# Changing a minibinder against a bacterial pyridoxamine 5'-phosphate oxidase family protein

The target, a bacterial pyridoxamine 5'-phosphate oxidase family protein: MPELLDREAILREAVELARTQHGGALATMHAEDGTPYLTFVLFHLRDDGTVLFASAARSQHARNIAATPEVSFLVDNREVIRKDWTAFDRLVIEGRAVEVPARDQRHELYLRELGAKDRLTAHFISRGELYCIIPRRIVLMKGIDGGRHVADFGGAE

The starting binder, a 66-residue minibinder: HLSYEEQLEILMAAMDPLADRMDELDEQGSPNEAYYAVLDEFDALQQIAVVVLRKLEEENAAKRRQ

Structure prediction before any mutation:
Amino acid sequence: MPELLDREAILREAVELARTQHGGALATMHAEDGTPYLTFVLFHLRDDGTVLFASAARSQHARNIAATPEVSFLVDNREVIRKDWTAFDRLVIEGRAVEVPARDQRHELYLRELGAKDRLTAHFISRGELYCIIPRRIVLMKGIDGGRHVADFGGAE
Amino acid sequence: HLSYEEQLEILMAAMDPLADRMDELDEQGSPNEAYYAVLDEFDALQQIAVVVLRKLEEENAAKRRQ
Repeated sequence: MPELLDREAILREAVELARTQHGGALATMHAEDGTPYLTFVLFHLRDDGTVLFASAARSQHARNIAATPEVSFLVDNREVIRKDWTAFDRLVIEGRAVEVPARDQRHELYLRELGAKDRLTAHFISRGELYCIIPRRIVLMKGIDGGRHVADFGGAE
Repeated sequence: HLSYEEQLEILMAAMDPLADRMDELDEQGSPNEAYYAVLDEFDALQQIAVVVLRKLEEENAAKRRQ
């Protein structure tokens, strides 16, 4: 039987998974008609569960976020899975995406953290707009039989 | 054949003018279709570059273990 993970443990494992991965799938709602849209983004997951990414301002997903900020983000450990496919973990982060403009007091720190993720991200980071996803819910699925673990970040209290 | 380092540098060098072109099109207020054509190419190269970067990191990690 899989052990239940508390929120702190889920966050710690999510951050470790994300550290090994350069990109993930971002799900947004089309600005034009509200239908689903997927794109691949380079990202960094902060220790508090906030996702950072940069994107061209006129990209479809940036326009989608401006219209509907509720998003979902999927990343798994496929880049580092080698011989033990039973350890295939995946992570879903559901939350609200918001732009972090240059005037935001968090902008410089977040830009520095995202740029430290890898050299590809660092090279292009200043050419796009900075976004963060404020998590509402994090779902960690551990391997084949390690269970489904849910951390809530919602404001219901 | 090219090393992963050389491949990554070539990919990034190919992406640089695409990023410059997007900046130009944005400044000109160009139609979204023109902008998307450049962005699509940039995005494709970015995903390929991630694959190359992963392989380079694996290669470097293996050298450190020796």

The binder's first helix lay along the target's R119, H123, F124 and R127. Its second ran from the target's R58 and R63, across F40 and L42, to H22, E79 and R82. All structures and changes in binding were computed rather than measured.

## 1. Q46N

The binder's Q46, in helix 2, rested against the target's L42. The predicted outcome of Q46N was no real change in binding, so it was not kept. The shorter asparagine only grazed the target's L42 and L120, but the binder's V50 now met L42, perhaps compensating.

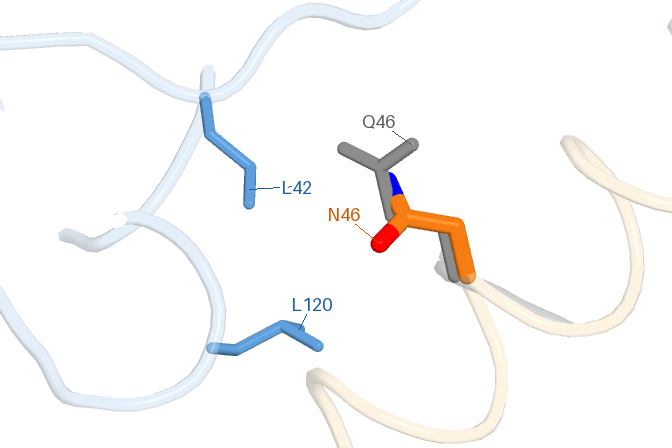
Q46N beside the target's L42 and L120, with the old side chain gray, the new one orange and target residues blue. Throughout, dashed lines are the polar contacts of just the one model drawn; the description keeps to bonds found in a majority of the models.

## 2. L8Q/M15R/F42W

The binder's L8 brushed the target's R119, while M15 and F42 both lay against the target's F124. This variant was predicted to be far less able to bind. No reliable bound structure emerged. Added charge and bulk around F124 may have disrupted a hydrophobic patch, though no single change could be blamed.

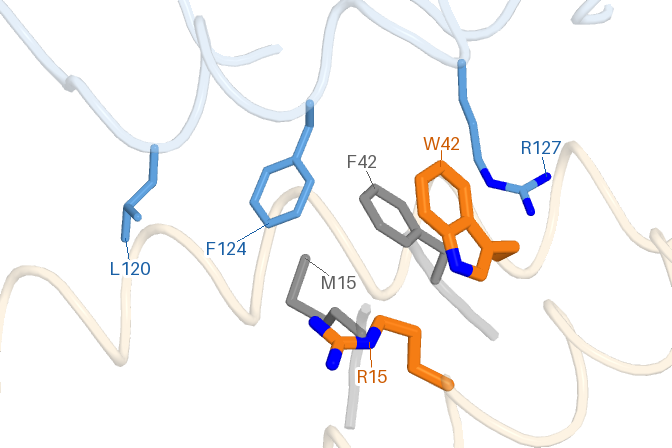
F42W and M15R with the target's L120, F124 and R127.

## 3. M12L/M22R

In helix 1, M12 touched the target's H123, and M22 had no steady partner. The computed outcome for engagement of the target was an improvement, and both changes were carried forward. L12 reached the target's F124 as well as H123. R22 met the target's A56 and hydrogen-bonded to the backbone of R127, despite their like charges. Either change could have outweighed the hydrogen bonds that the binder's S30 and N32 lost to the target's R58.

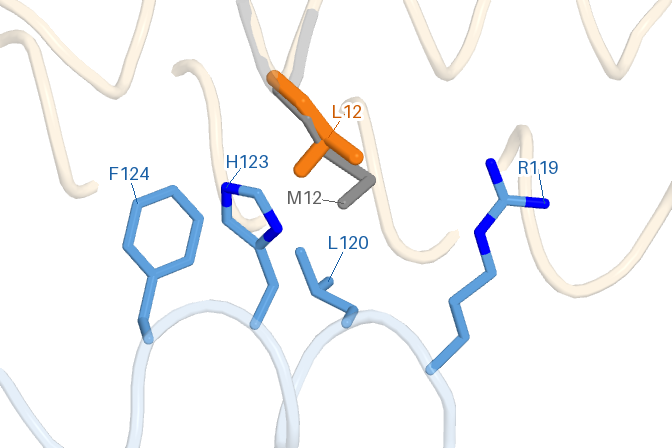
M12L with the target's R119, L120, H123 and F124.

## 4. L8F

The binder's L8 made only glancing contact with the target's R119. With L8F, predicted affinity was higher than that of the best design so far, and the change was kept. F8 settled against the target's R119 and L120, its broad ring probably covering nonpolar surface that leucine could not reach.

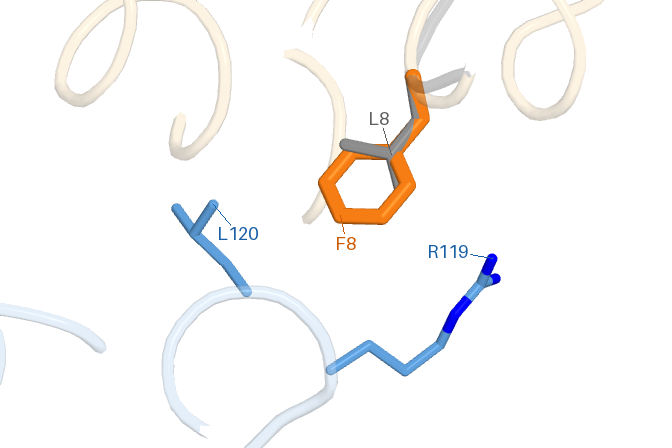
L8F with the target's R119 and L120.

## 5. Q46N

The binder's Q46 still rested on the target's L42. Engineered into the best design so far, Q46N preserved modelled binding and was not adopted. Asparagine again only skimmed the target's L42 and L120, suggesting that glutamine's closer contact contributed little.

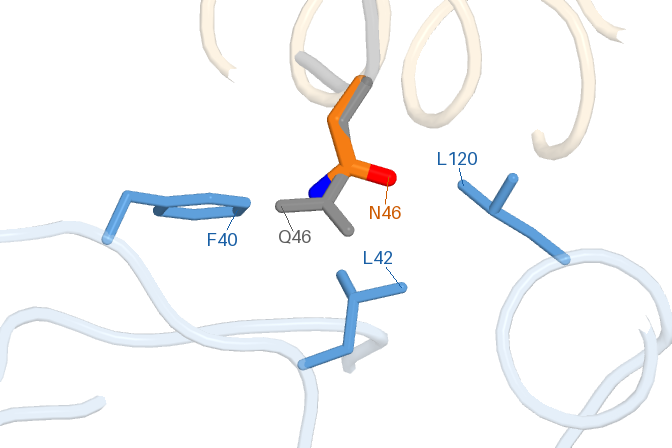
Q46N with the target's F40, L42 and L120.

## 6. F8I/D20E

The binder's F8 covered the target's R119 and L120, and D20 formed a salt bridge with R127. The predicted outcome was a large loss of binding. I8 scarcely reached R119, and E20, though still negative, lost the bridge. Side-chain shape and length seemed to matter, but the two effects were not separated.

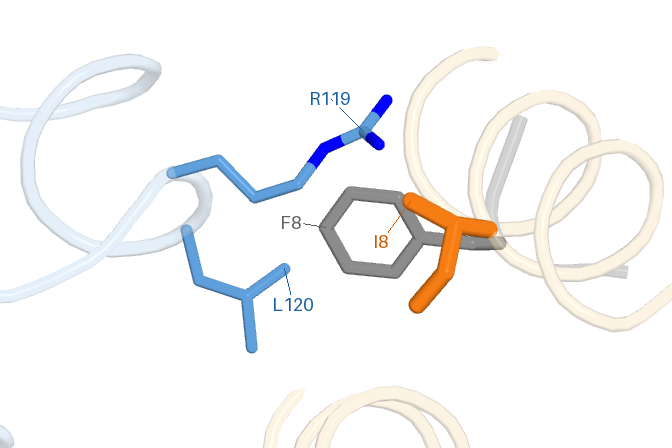
F8I with the target's R119 and L120.

## 7. D16V/F42L/R54L

The binder's D16 hydrogen-bonded to the target's H123, and F42 touched F124. R54 bonded to the target's T20 backbone and paired with E79. The variant was expected to be much less able to bind. It could not be placed on the target with confidence, so no contacts were available to explain the loss.

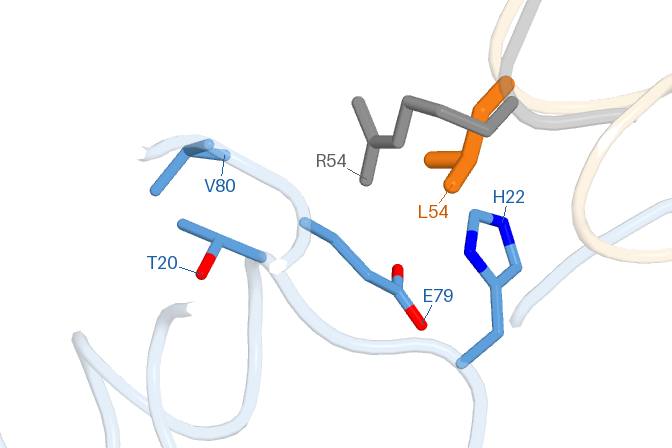
R54L with the target's T20, H22, E79 and V80.

## 8. R54L

Here the binder's R54, the partner of the target's T20 and E79, was changed alone. The computed outcome for engagement was a loss. L54 lay against the target's H22 and E79, but in this design that packing apparently did not repay the missing hydrogen bond and salt bridge.

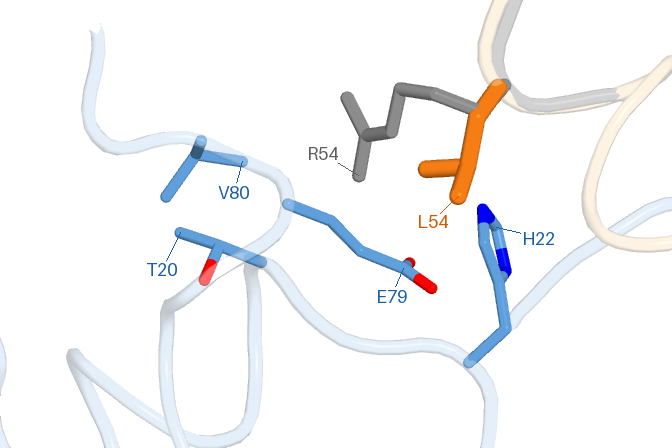
R54L alongside the target's T20, H22, E79 and V80.

## 9. Q47E

The binder's Q47, in helix 2, leaned on the target's F40. Predicted affinity with Q47E was about the same, and glutamine stayed. The similarly shaped glutamate held that contact, which probably depended more on shape than on charge.

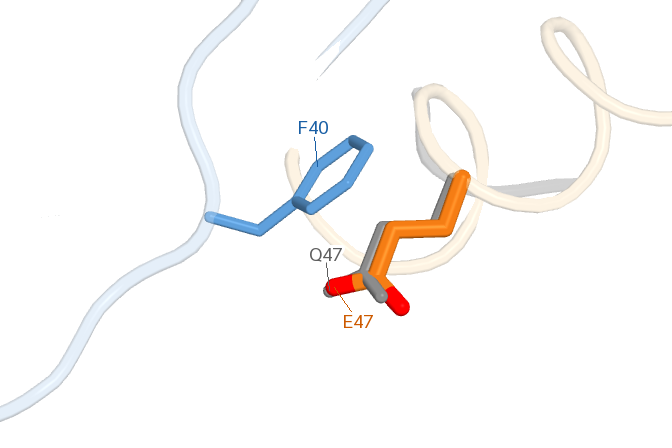
Q47E with the target's F40.

## 10. D16W/Y36W

The binder's D16 hydrogen-bonded to the target's H123, and Y36 to R63 and the R58 backbone. Together, these changes greatly loosened modelled binding. W16 lay against the target's H123, F124 and R127, and W36 against S59 and R63, but the hydrogen bonds were gone. Bulk seemed a poor substitute for well-placed polar groups.

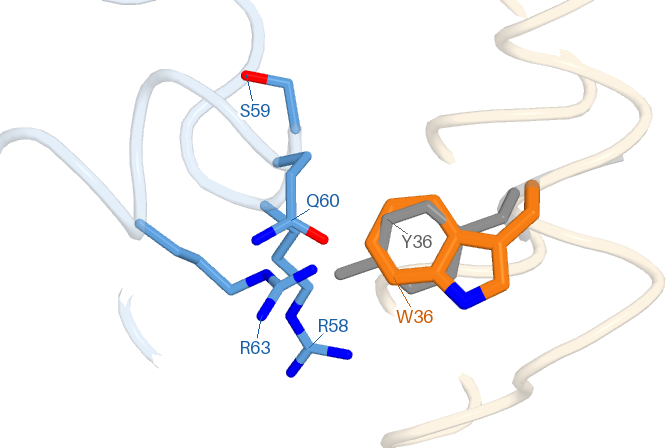
Y36W with the target's R58, S59, Q60 and R63.

## 11. E57K

The binder's E57, late in helix 2, hydrogen-bonded to the target's H22. The predicted outcome of E57K was a loss of binding. Lysine merely brushed the target's T20, and the binder's R54 lost its bond to that residue's backbone. H22 probably favored a hydrogen-bond acceptor, which lysine's side chain cannot supply.

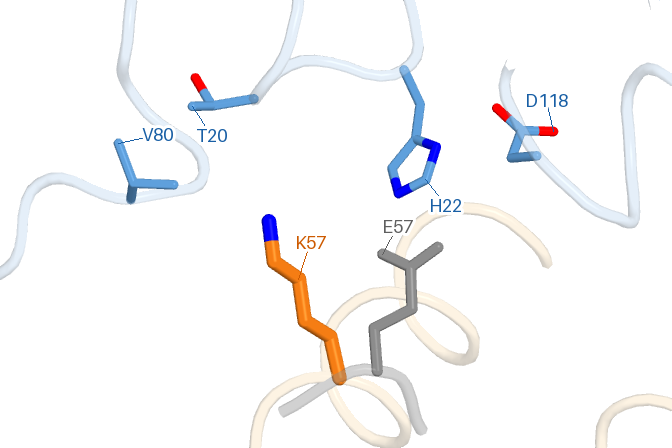
E57K with the target's T20, H22, V80 and D118.

## 12. S30Q

The binder's S30, in the loop between the helices, lightly touched the target's R58. The S30Q variant was predicted to be just as able to bind, and was set aside. Glutamine made equally faint contact, so its extra length apparently offered nothing.

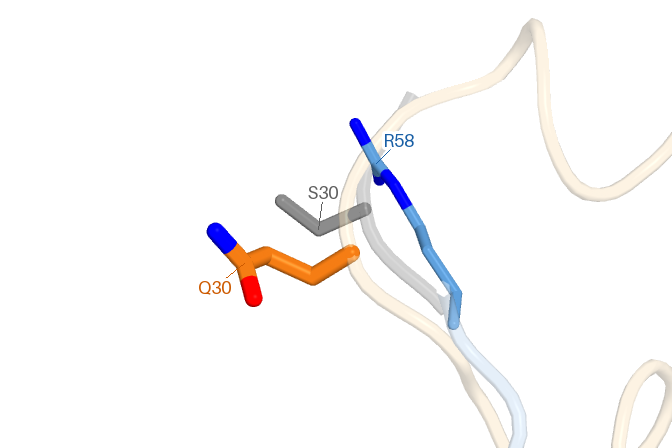
S30Q with the target's R58.

## 13. E5F/F42L

The binder's E5 formed a salt bridge with the target's R119, and F42 sat against F124. The computed outcome for engagement was a large loss. F5 hardly touched R119, L42 on the binder had no steady partner, and L12 also lost the target's F124. The missing charge pair, the thinner hydrophobic cover or both may have been responsible.

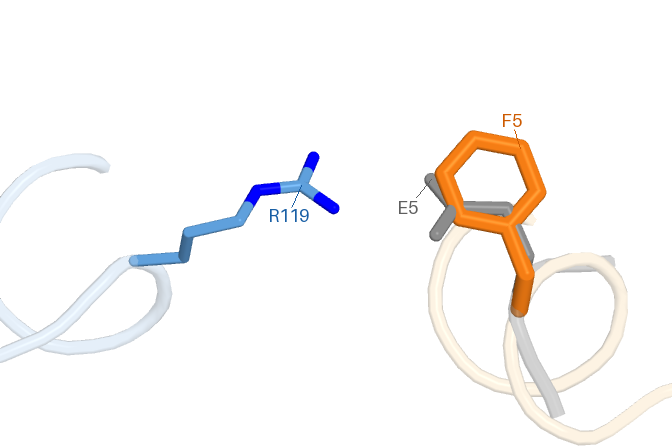
E5F with the target's R119.

## 14. L12A/R22K/Y36W

The binder's L12 touched the target's H123 and F124, R22 met A56 and R127, and Y36 bonded to R58 and R63. The variant's predicted affinity was far lower. A12 kept only H123, K22 had no steady contact, and W36 moved to the target's Y37 and Q60. The binder's D26 also lost its salt bridge to R58, as the binder shifted, plausibly because several anchors weakened together.

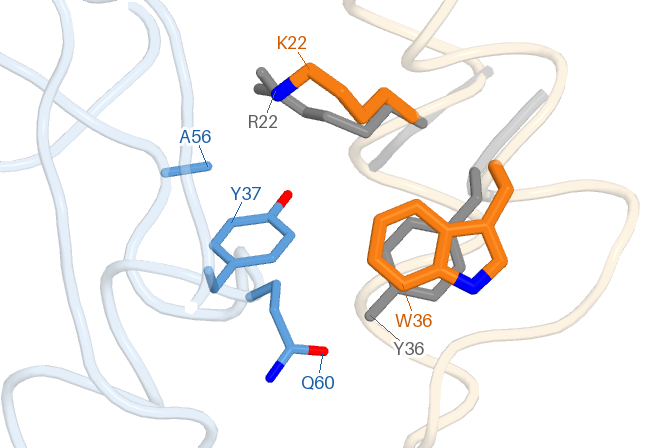
Y36W and R22K with the target's Y37, A56 and Q60, the old binder laid onto the new pose.

## 15. N32D/L39D/R54L

In helix 2, N32 had no steady partner, L39 touched the target's S59, and R54 bonded to T20 and E79. Engineered into the best design so far, these changes tightened modelled binding, and all were kept. D32 formed a salt bridge with the target's R58, D39 made no steady contact, and L54 nestled against H22, E79 and V80. The binder's S30 regained its backbone bond to R58, while R22 lost its hold on A56 and R127. Since R54L alone had lowered predicted binding, the gain probably depended on the aspartates, perhaps through the new bridge.

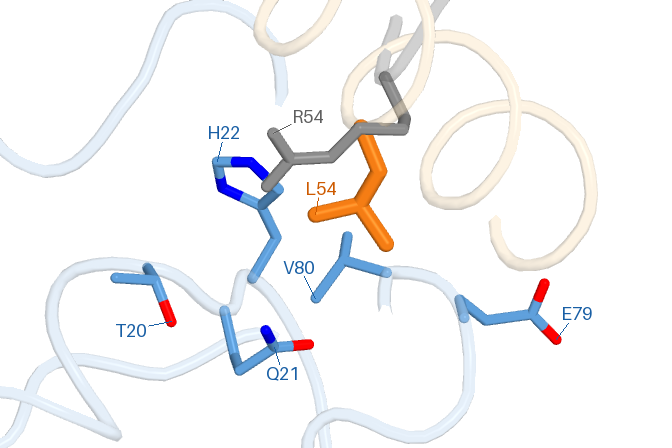
R54L with the target's T20, Q21, H22, E79 and V80.

## 16. D16H/Y36D/L53F

The binder's D16 bonded to the target's H123, Y36 bonded to R58 and R63, and L53 touched H22 and D118. The predicted outcome was a loss of binding. H16 kept the H123 bond, D36 paired with R63, and F53 additionally reached the target's R119 and L120. However, the bond from position 36 to the R58 backbone disappeared, and the binder's L12 and L54 lost F124 and V80, respectively. These losses may have outweighed the gains, though the contacts did not settle it.

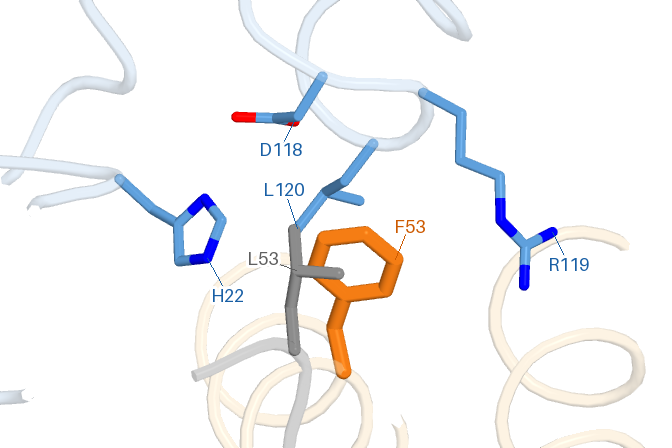
L53F with the target's H22, D118, R119 and L120.

## What this target wants from a binder

The best design overall was variant 15, carrying L8F/M12L/M22R/N32D/L39D/R54L, and it was predicted to bind far better than the starting binder.

Its sequence: HLSYEEQFEILLAAMDPLADRRDELDEQGSPDEAYYAVDDEFDALQQIAVVVLLKLEEENAAKRRQ

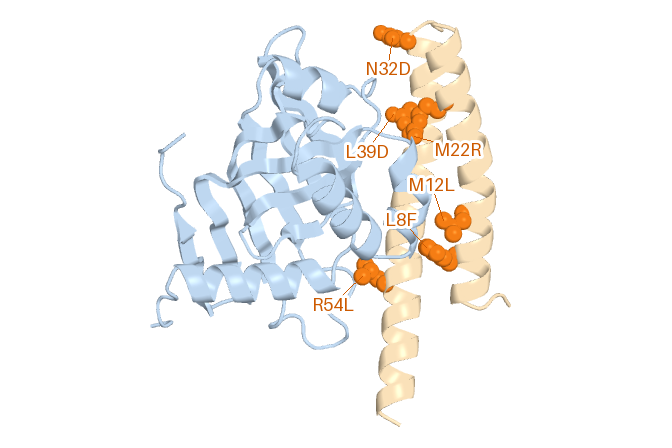
The final complex, with the target pale blue, the binder pale orange and side chains that differ from the start as orange spheres.

The predictions favored hydrophobic cover for the target's L120 and F124, supplied by the binder's F8, L12, M15 and F42. The clearest single gain came from the aromatic ring at position 8. Around this patch they favored acidic binder residues facing target arginines: E5 and E9 for R119, D20 and D23 for R127, and D26 and D32 for R58. They also favored keeping the hydrogen bonds from the binder's D16 to H123, Y36 to R58 and R63, and E57 to H22.

Binder positions 30, 46 and 47 tolerated the similar polar residues tried. The predictions argued against lysine at 57, and against leucine at 54 without the accompanying aspartates. Variants that replaced D16, Y36 or F42 always fared worse, so those residues looked safest left alone, although each was only ever changed alongside others.